# Nanobody mutations against 7-carboxy-7-deazaguanine synthase

The target was 7-carboxy-7-deazaguanine synthase from Pseudomonadota, possibly a single domain of the enzyme.

Target sequence: MIHKKDEIKFVLCSREDYDWAKKILDQYQLTEKCHVLFSPVYQKLNTTDLGNWILEDHLPVRLQIQLHKLLWGEKPGV

Starting nanobody, numbered sequentially along the chain: EVQLAESGGGLVEPGGSLRLSCAASGRIDLFYRAGWGRQAPGKQRELVATIDMGGSINYVDSVKGRFTISRDNAKNTVYLQMNSLKPEDTAVYYCNAKPRIAISGGDESWGQGTQVTVSS

Modelled complex:
Amino acid sequence: MIHKKDEIKFVLCSREDYDWAKKILDQYQLTEKCHVLFSPVYQKLNTTDLGNWILEDHLPVRLQIQLHKLLWGEKPGV
Amino acid sequence: EVQLAESGGGLVEPGGSLRLSCAASGRIDLFYRAGWGRQAPGKQRELVATIDMGGSINYVDSVKGRFTISRDNAKNTVYLQMNSLKPEDTAVYYCNAKPRIAISGGDESWGQGTQVTVSS
Repeated sequence: MIHKKDEIKFVLCSREDYDWAKKILDQYQLTEKCHVLFSPVYQKLNTTDLGNWILEDHLPVRLQIQLHKLLWGEKPGV
Repeated sequence: EVQLAESGGGLVEPGGSLRLSCAASGRIDLFYRAGWGRQAPGKQRELVATIDMGGSINYVDSVKGRFTISRDNAKNTVYLQMNSLKPEDTAVYYCNAKPRIAISGGDESWGQGTQVTVSS
């Protein structure tokens, strides 16, 4: 059961994951039902690339970044 | 929503071995990260082993060379092989997973735990 206040986060490692997520958004009309976040896996998918794909496709999704990894990179235990 | 069920814990002498299993229910794809944490009495829970969807594996130093994490995607199961066990490994061991699709902040799941006791 998905409500308007719910958030759905997709964790993406590649362009293939992005295309898959777009299919899921369309199949279930998720962006009309709730807030959708795309989150790139650090060191697997470049955040800027993902952001550019979202803008080019005009997807009504938010880009979620892991601020601690952006600031300090990948550290053990985080 | 993913549910995790651990098994394989028990009592073992120092130097012994145990194999923990974690069965996962329902999911959209396999987890982007799965792992094992442990919590000893009076201590904070710590992740000791992780495996991501690309196959990258990480261990904390205290278990490196003794513990091996693996997964069987067909059975939706994650394993922790624990060799050369020491009394300091005594803890409740919890399966951990981060799914590729998370709804309303449900982005990390922990199992109920299985007790591992290493004692002579």

All structures and binding outcomes below were predicted by computation, and none was measured.

## Round 1: Y32L/R100Q/S104E

Predicted binding by the Y32L/R100Q/S104E variant trailed that of the starting nanobody. The mutations removed an aromatic ring from CDR1 and made CDR3 more negative. Neither sequence could be placed reliably on the target, so contacts offered no explanation.

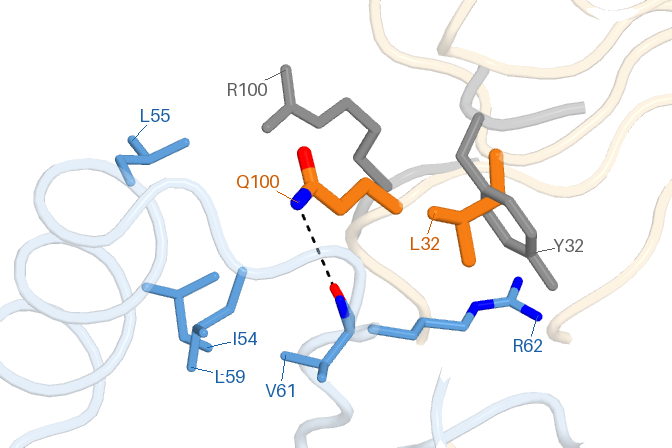
R100Q and Y32L near target I54, L55, L59, V61 and R62, with the old binder laid onto the new pose (old side chains gray, new orange, target residues blue). Only one of the repeated predictions is pictured each time, with dashes for its possible hydrogen bonds; some don't hold up in repeat predictions, and the text doesn't count them.

## Round 2: D52F/G54P

D52F/G54P in CDR2 was predicted to favor binding, and the variant became the parent sequence. A defined binding mode emerged, with F52 resting against target K44. A phenyl ring can cover the aliphatic stem of a lysine far better than aspartate can. P54 made no consistent contact but may have stiffened the loop.

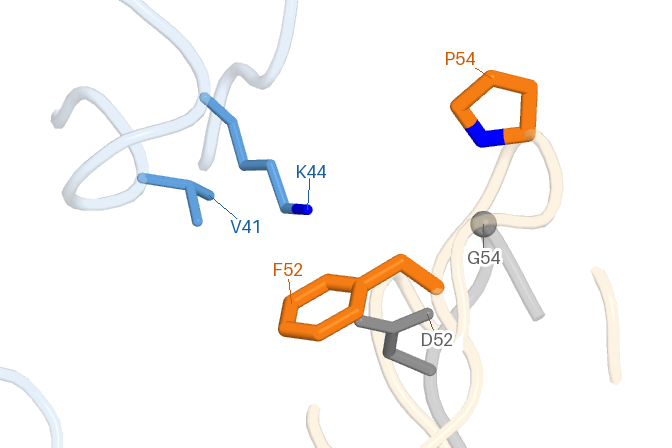
D52F and G54P with target V41 and K44.

## Round 3: M53G/R100L/I101M/S104N

Next to the parent sequence, the M53G/R100L/I101M/S104N variant was predicted to bind much worse. In the parent, CDR3 ran along a target strand, with backbone hydrogen bonds from R100 to target V11 and from S104 to target E7. R100 also formed a salt bridge with target D17 and lay against target W20, while I101 contacted target F10 and W20. M53, in CDR2, only grazed target C13. The variant had no reliable placement, possibly because the neighboring side chains at 100 and 101 were replaced together.

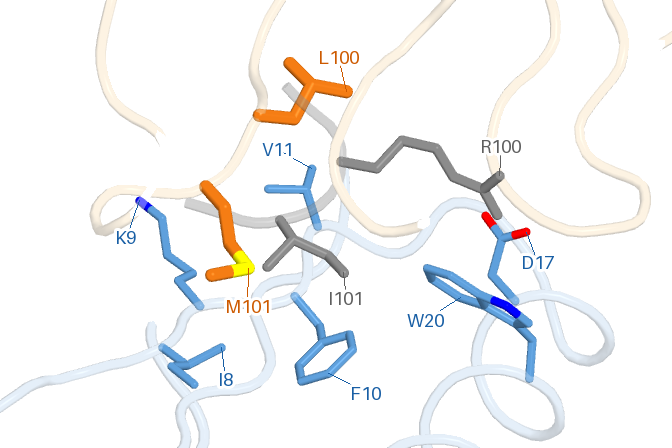
I101M and R100L with target F10, V11, D17 and W20.

## Round 4: Y32R/S56A/I101M/S104E

For the Y32R/S56A/I101M/S104E variant, predicted binding deteriorated sharply. Y32 in CDR1 had covered target V11 and V41, a nonpolar surface that would poorly suit a charged arginine. S56A removed the hydroxyl that hydrogen-bonded to target K44, and CDR3 positions 101 and 104 were again altered. The complex became too uncertain to trace the loss to any one change.

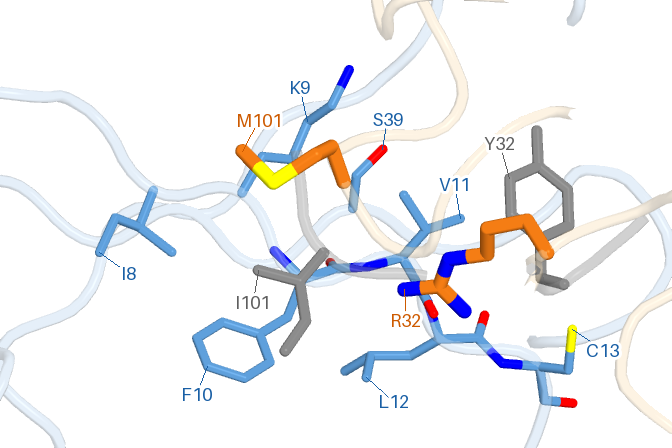
I101M and Y32R near target F10, V11 and C13, with the variant laid onto the parent's pose.

## Round 5: M53S/A102Q/I103R

Modelled binding by the M53S/A102Q/I103R variant surpassed that of the parent sequence, which it replaced. S53 traded a marginal contact with target C13 for a hydrogen bond to target D17, and binder F52 and P54 now met C13. In CDR3, Q102 kept alanine's backbone hydrogen bond and contact with target K9, and its longer side chain also reached target V11. R103 formed a salt bridge with target D6, whereas isoleucine had only brushed target E7 and I8. These gains apparently outweighed the loss of the backbone bond between binder S104 and target E7.

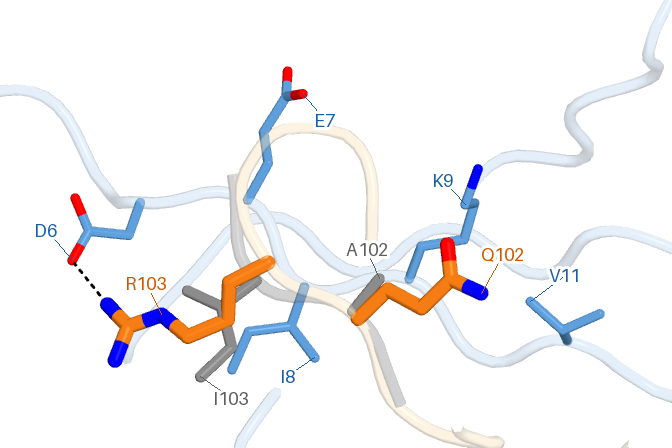
A102Q and I103R with target D6, E7, I8, K9 and V11.

## Round 6: L30R/N58D/R100Q/G106N

L30R/N58D/R100Q/G106N was computed to favor binding and was carried forward. In CDR1, R30 formed a salt bridge with target D17 and lay against target W20, where leucine had made no lasting contact. Q100 gave up its predecessor's salt bridge but hydrogen-bonded to D17, stayed against W20, and added a bond to the target V11 backbone alongside the existing one. The charge pairing with D17 thus moved from CDR3 to CDR1.

In CDR2, N58D turned a hydrogen bond with target K44 into a salt bridge. N106 remained outside the interface, and binder L47 lost contact with target G77. R100Q had also appeared in the unfavorable first round, so the accompanying mutations evidently mattered.

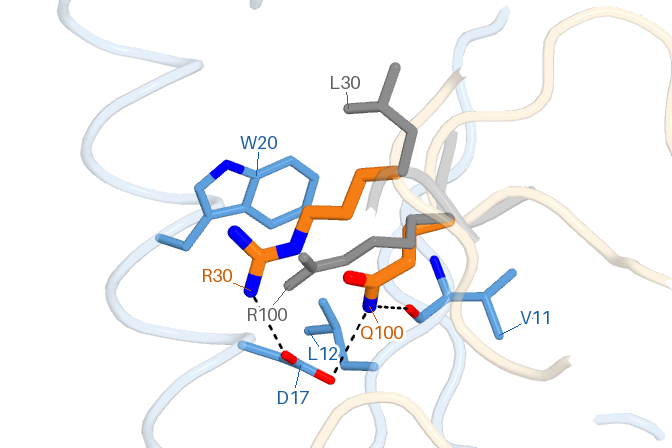
R100Q and L30R with target V11, L12, D17 and W20.

## Round 7: S56A/Q102E

Compared with the parent sequence, the S56A/Q102E variant was expected to bind worse. E102 kept glutamine's contacts and added a salt bridge with target K9, while A56 lost a faint contact with target K44. The contacts did not readily explain the decline, although an exposed salt bridge may not repay the cost of desolvating its charges.

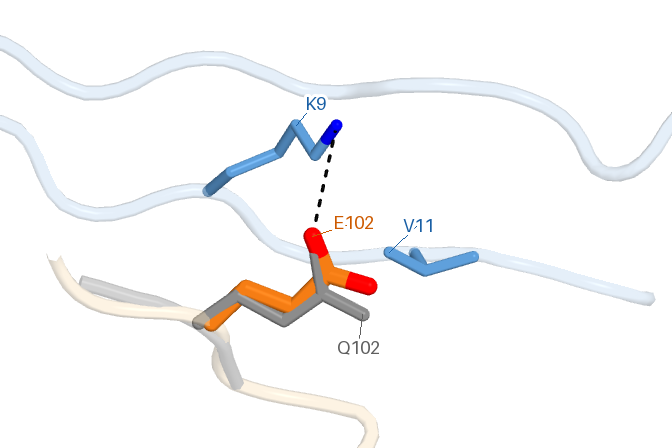
Q102E with target K9 and V11.

## Round 8: R30K/Y32F/F52E/D58Y

For the R30K/Y32F/F52E/D58Y variant, computed binding fell steeply. K30 lost the salt bridge with target D17 and scarcely reached target W20. F32 kept target V11 and V41 but lost C13. E52 retained only a slight contact with target K44, where phenylalanine had spanned target C13, V41 and K44, and Y58 could not replace the salt bridge with K44.

The binder shifted, and S53 lost its bond to target D17. CDR3 gained contacts with target E7, I8 and K9, but these apparently could not offset the losses in the other loops.

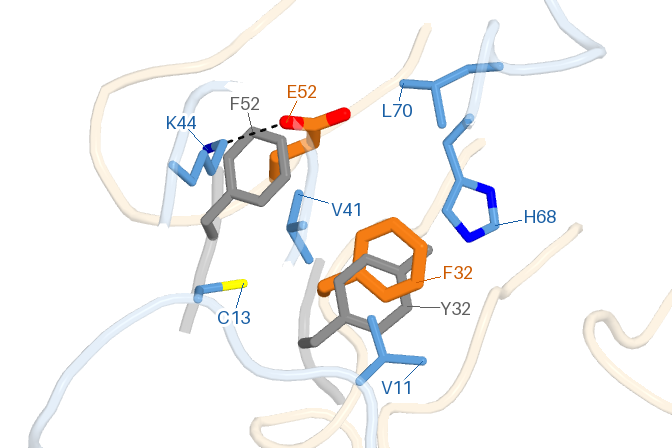
Y32F and F52E with target V11, C13, V41 and K44.

## Round 9: R30M/F52G/D58F/I101V

Predicted binding by the R30M/F52G/D58F/I101V variant lagged far behind that of the parent sequence. The mutations removed the charged partners of target D17 and K44, deleted the ring over target C13 and V41, and shortened the side chain facing target F10 and W20. No dependable binding mode remained, and any of these losses could have contributed.

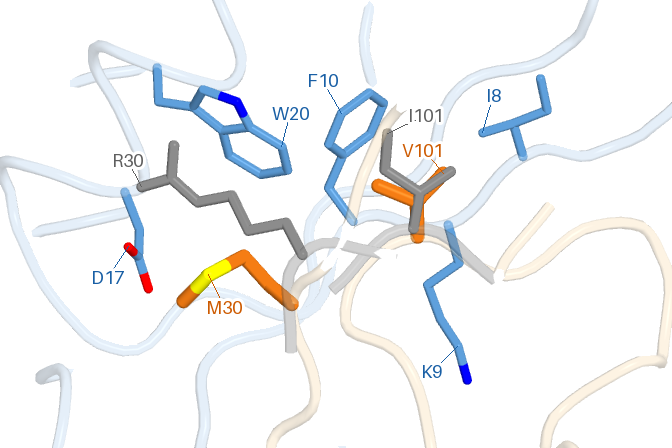
I101V and R30M with target F10, D17 and W20.

## Round 10: Y32S/S53R/S56D

Y32S/S53R/S56D was predicted to disfavor binding. R53 replaced the hydrogen bond to target D17 with a salt bridge, and D56 turned a marginal contact with target K44 into another. However, the small S32 reached only target V11, giving up C13 and V41, and binder F52 also lost target C13. Binder R30 and D58 had already paired with D17 and K44 in the parent, so further charges plausibly added less than the lost nonpolar contact had provided.

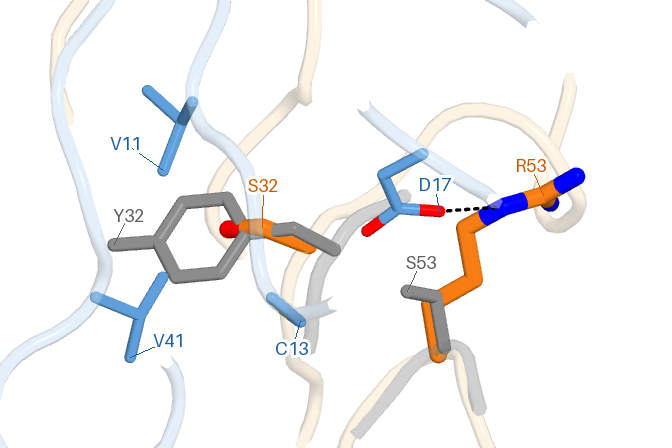
Y32S and S53R with target V11, C13, D17 and V41.

## Round 11: D58T/I101L

Next to the parent sequence, the D58T/I101L variant bound worse in the prediction. The neutral T58 lost the salt bridge with target K44. L101 still met target F10 but no longer W20, suggesting that side-chain shape mattered here as well as hydrophobicity. Binder F52 and P54 also lost contact with target C13.

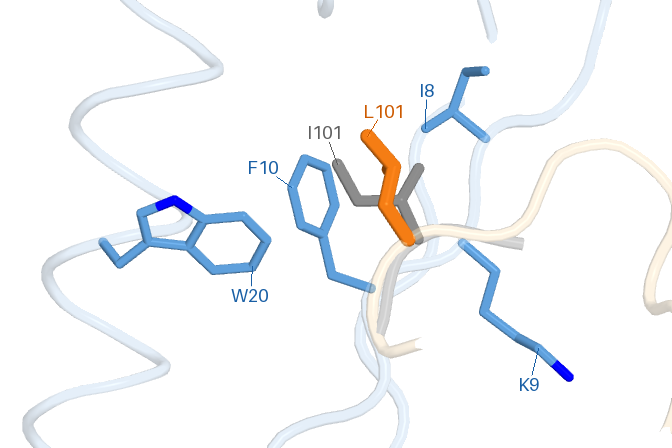
I101L with target I8, K9, F10 and W20.

## Round 12: R30Y/Y32H/F52L/S56R

For the R30Y/Y32H/F52L/S56R variant, modelled binding deteriorated greatly. Y30 could not supply a charge for target D17, H32 and L52 offered less nonpolar surface to target C13 and V41, and R56 introduced a positive charge near target K44. These explanations remained tentative because the variant could not be positioned with confidence.

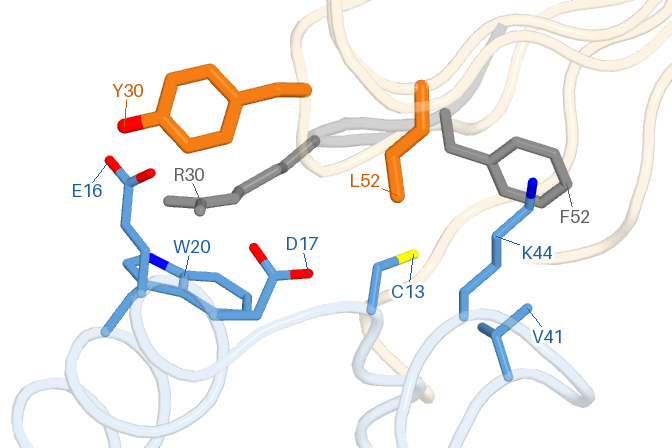
R30Y and F52L near target C13, D17, W20, V41 and K44, with the variant laid onto the parent's pose.

## Round 13: A34V/Q100M/G105D

Predicted binding by the A34V/Q100M/G105D variant exceeded that of the parent sequence, making it the new parent. M100 kept the backbone bond with target V11 and lay against target D17 and W20, although glutamine's side-chain hydrogen bonds disappeared, as did the salt bridge from binder R30 to D17. D105 lightly touched target K9, and V34 in CDR1 stayed off the target. Methionine may have fitted well against the tryptophan ring, but the contacts alone did not account for the gain.

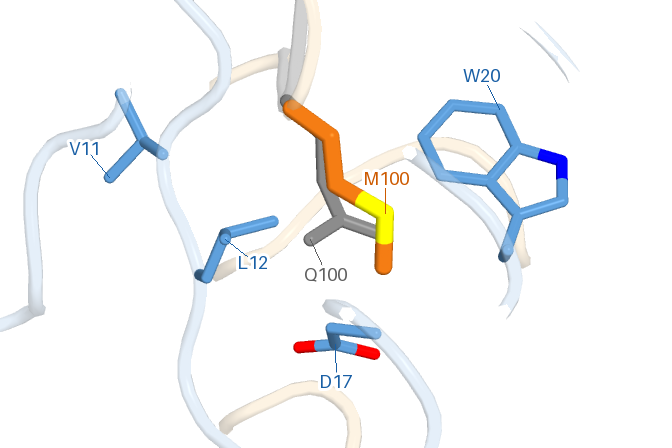
Q100M with target V11, L12, D17 and W20.

## Round 14: R33N/F52D/Q102A

R33N/F52D/Q102A was computed to disfavor binding strongly. R33 in CDR1 had made no consistent target contact. The other mutations restored starting residues, removing the ring against target C13, V41 and K44 and the longer side chain that reached target V11. The binding mode again became uncertain, consistent with a need for phenylalanine at binder position 52.

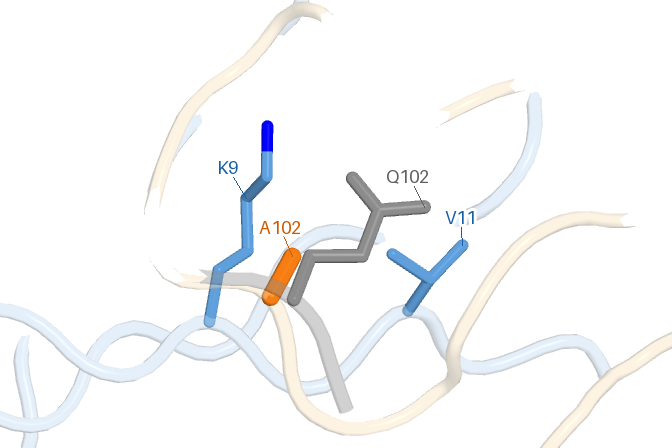
Q102A with target K9 and V11.

## Round 15: R33W/S53A

Relative to the parent sequence, the R33W/S53A variant was predicted to bind far worse. W33 found new contacts with target E74 and P76, while A53 lost the hydrogen bond to target D17 and only skimmed target C13. The binder moved, separating its Y32 from target C13 and its D58 from target K44. The bulky tryptophan may have displaced it, or the missing hydroxyl may have loosened CDR2.

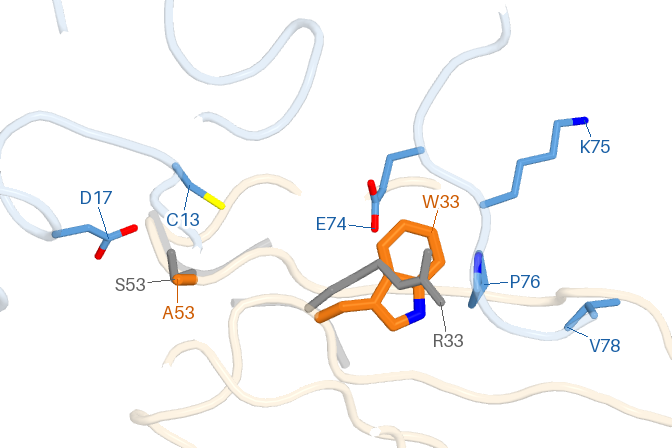
R33W and S53A with target C13, D17, E74 and P76.

## Round 16: R30Q/S56G/R103P

For the R30Q/S56G/R103P variant, expected binding dropped markedly. In the parent, R30 lay against target W20, while S56 and R103 made only glancing contacts with target K44 and E7, respectively. The variant had no trustworthy placement. Proline restricts the backbone and lacks an amide hydrogen, so P103 may have distorted the adjacent CDR3 segment that paired with the target strand.

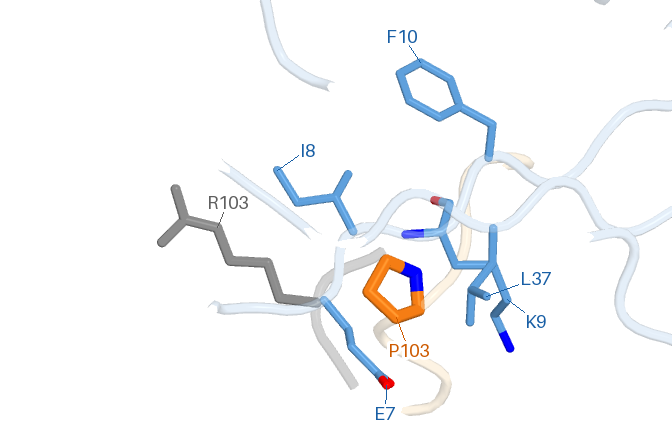
R103P near target E7, I8, K9 and F10, with the variant laid onto the parent's pose.

## Final design and target preferences

The best design came from round 13 and carried L30R/A34V/D52F/M53S/G54P/N58D/R100M/A102Q/I103R/G105D/G106N. It was predicted to bind far better than the starting nanobody, with moderate confidence in the interface.

Final sequence: EVQLAESGGGLVEPGGSLRLSCAASGRIDRFYRVGWGRQAPGKQRELVATIFSPGSIDYVDSVKGRFTISRDNAKNTVYLQMNSLKPEDTAVYYCNAKPMIQRSDNDESWGQGTQVTVSS

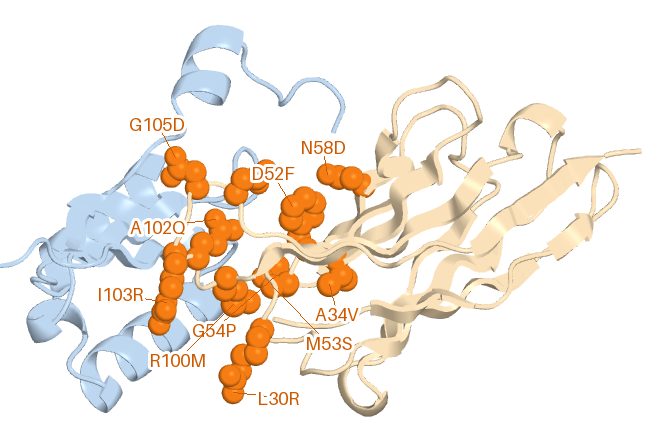
The final complex, with the target pale blue, the binder pale orange and side chains that differ from the start as orange spheres.

Because every round combined mutations, preferences at individual positions were inferred. The predictions favored a CDR3 that paired with the target strand, through backbone bonds from binder position 100 to target V11 and from 102 to target K9. Preferred side chains were methionine at 100 against target W20, isoleucine at 101 against target F10 and W20, and neutral glutamine at 102 across target K9 and V11.

They also favored aromatic binder residues, Y32 and F52, over the target surface formed by V11, C13, V41 and the stem of K44, with binder P54 against target C13 and S14. Around this core, they favored a small hydrogen-bond donor at 53 for target D17, aspartate at 58 for target K44, and arginine at 30 against target W20.

The predictions disfavored variants that replaced binder Y32, F52, D58 or I101, even with similar residues, and those carrying tryptophan at 33 or proline at 103. Additional salt bridges did not ensure better predicted binding, particularly when nonpolar contact was lost.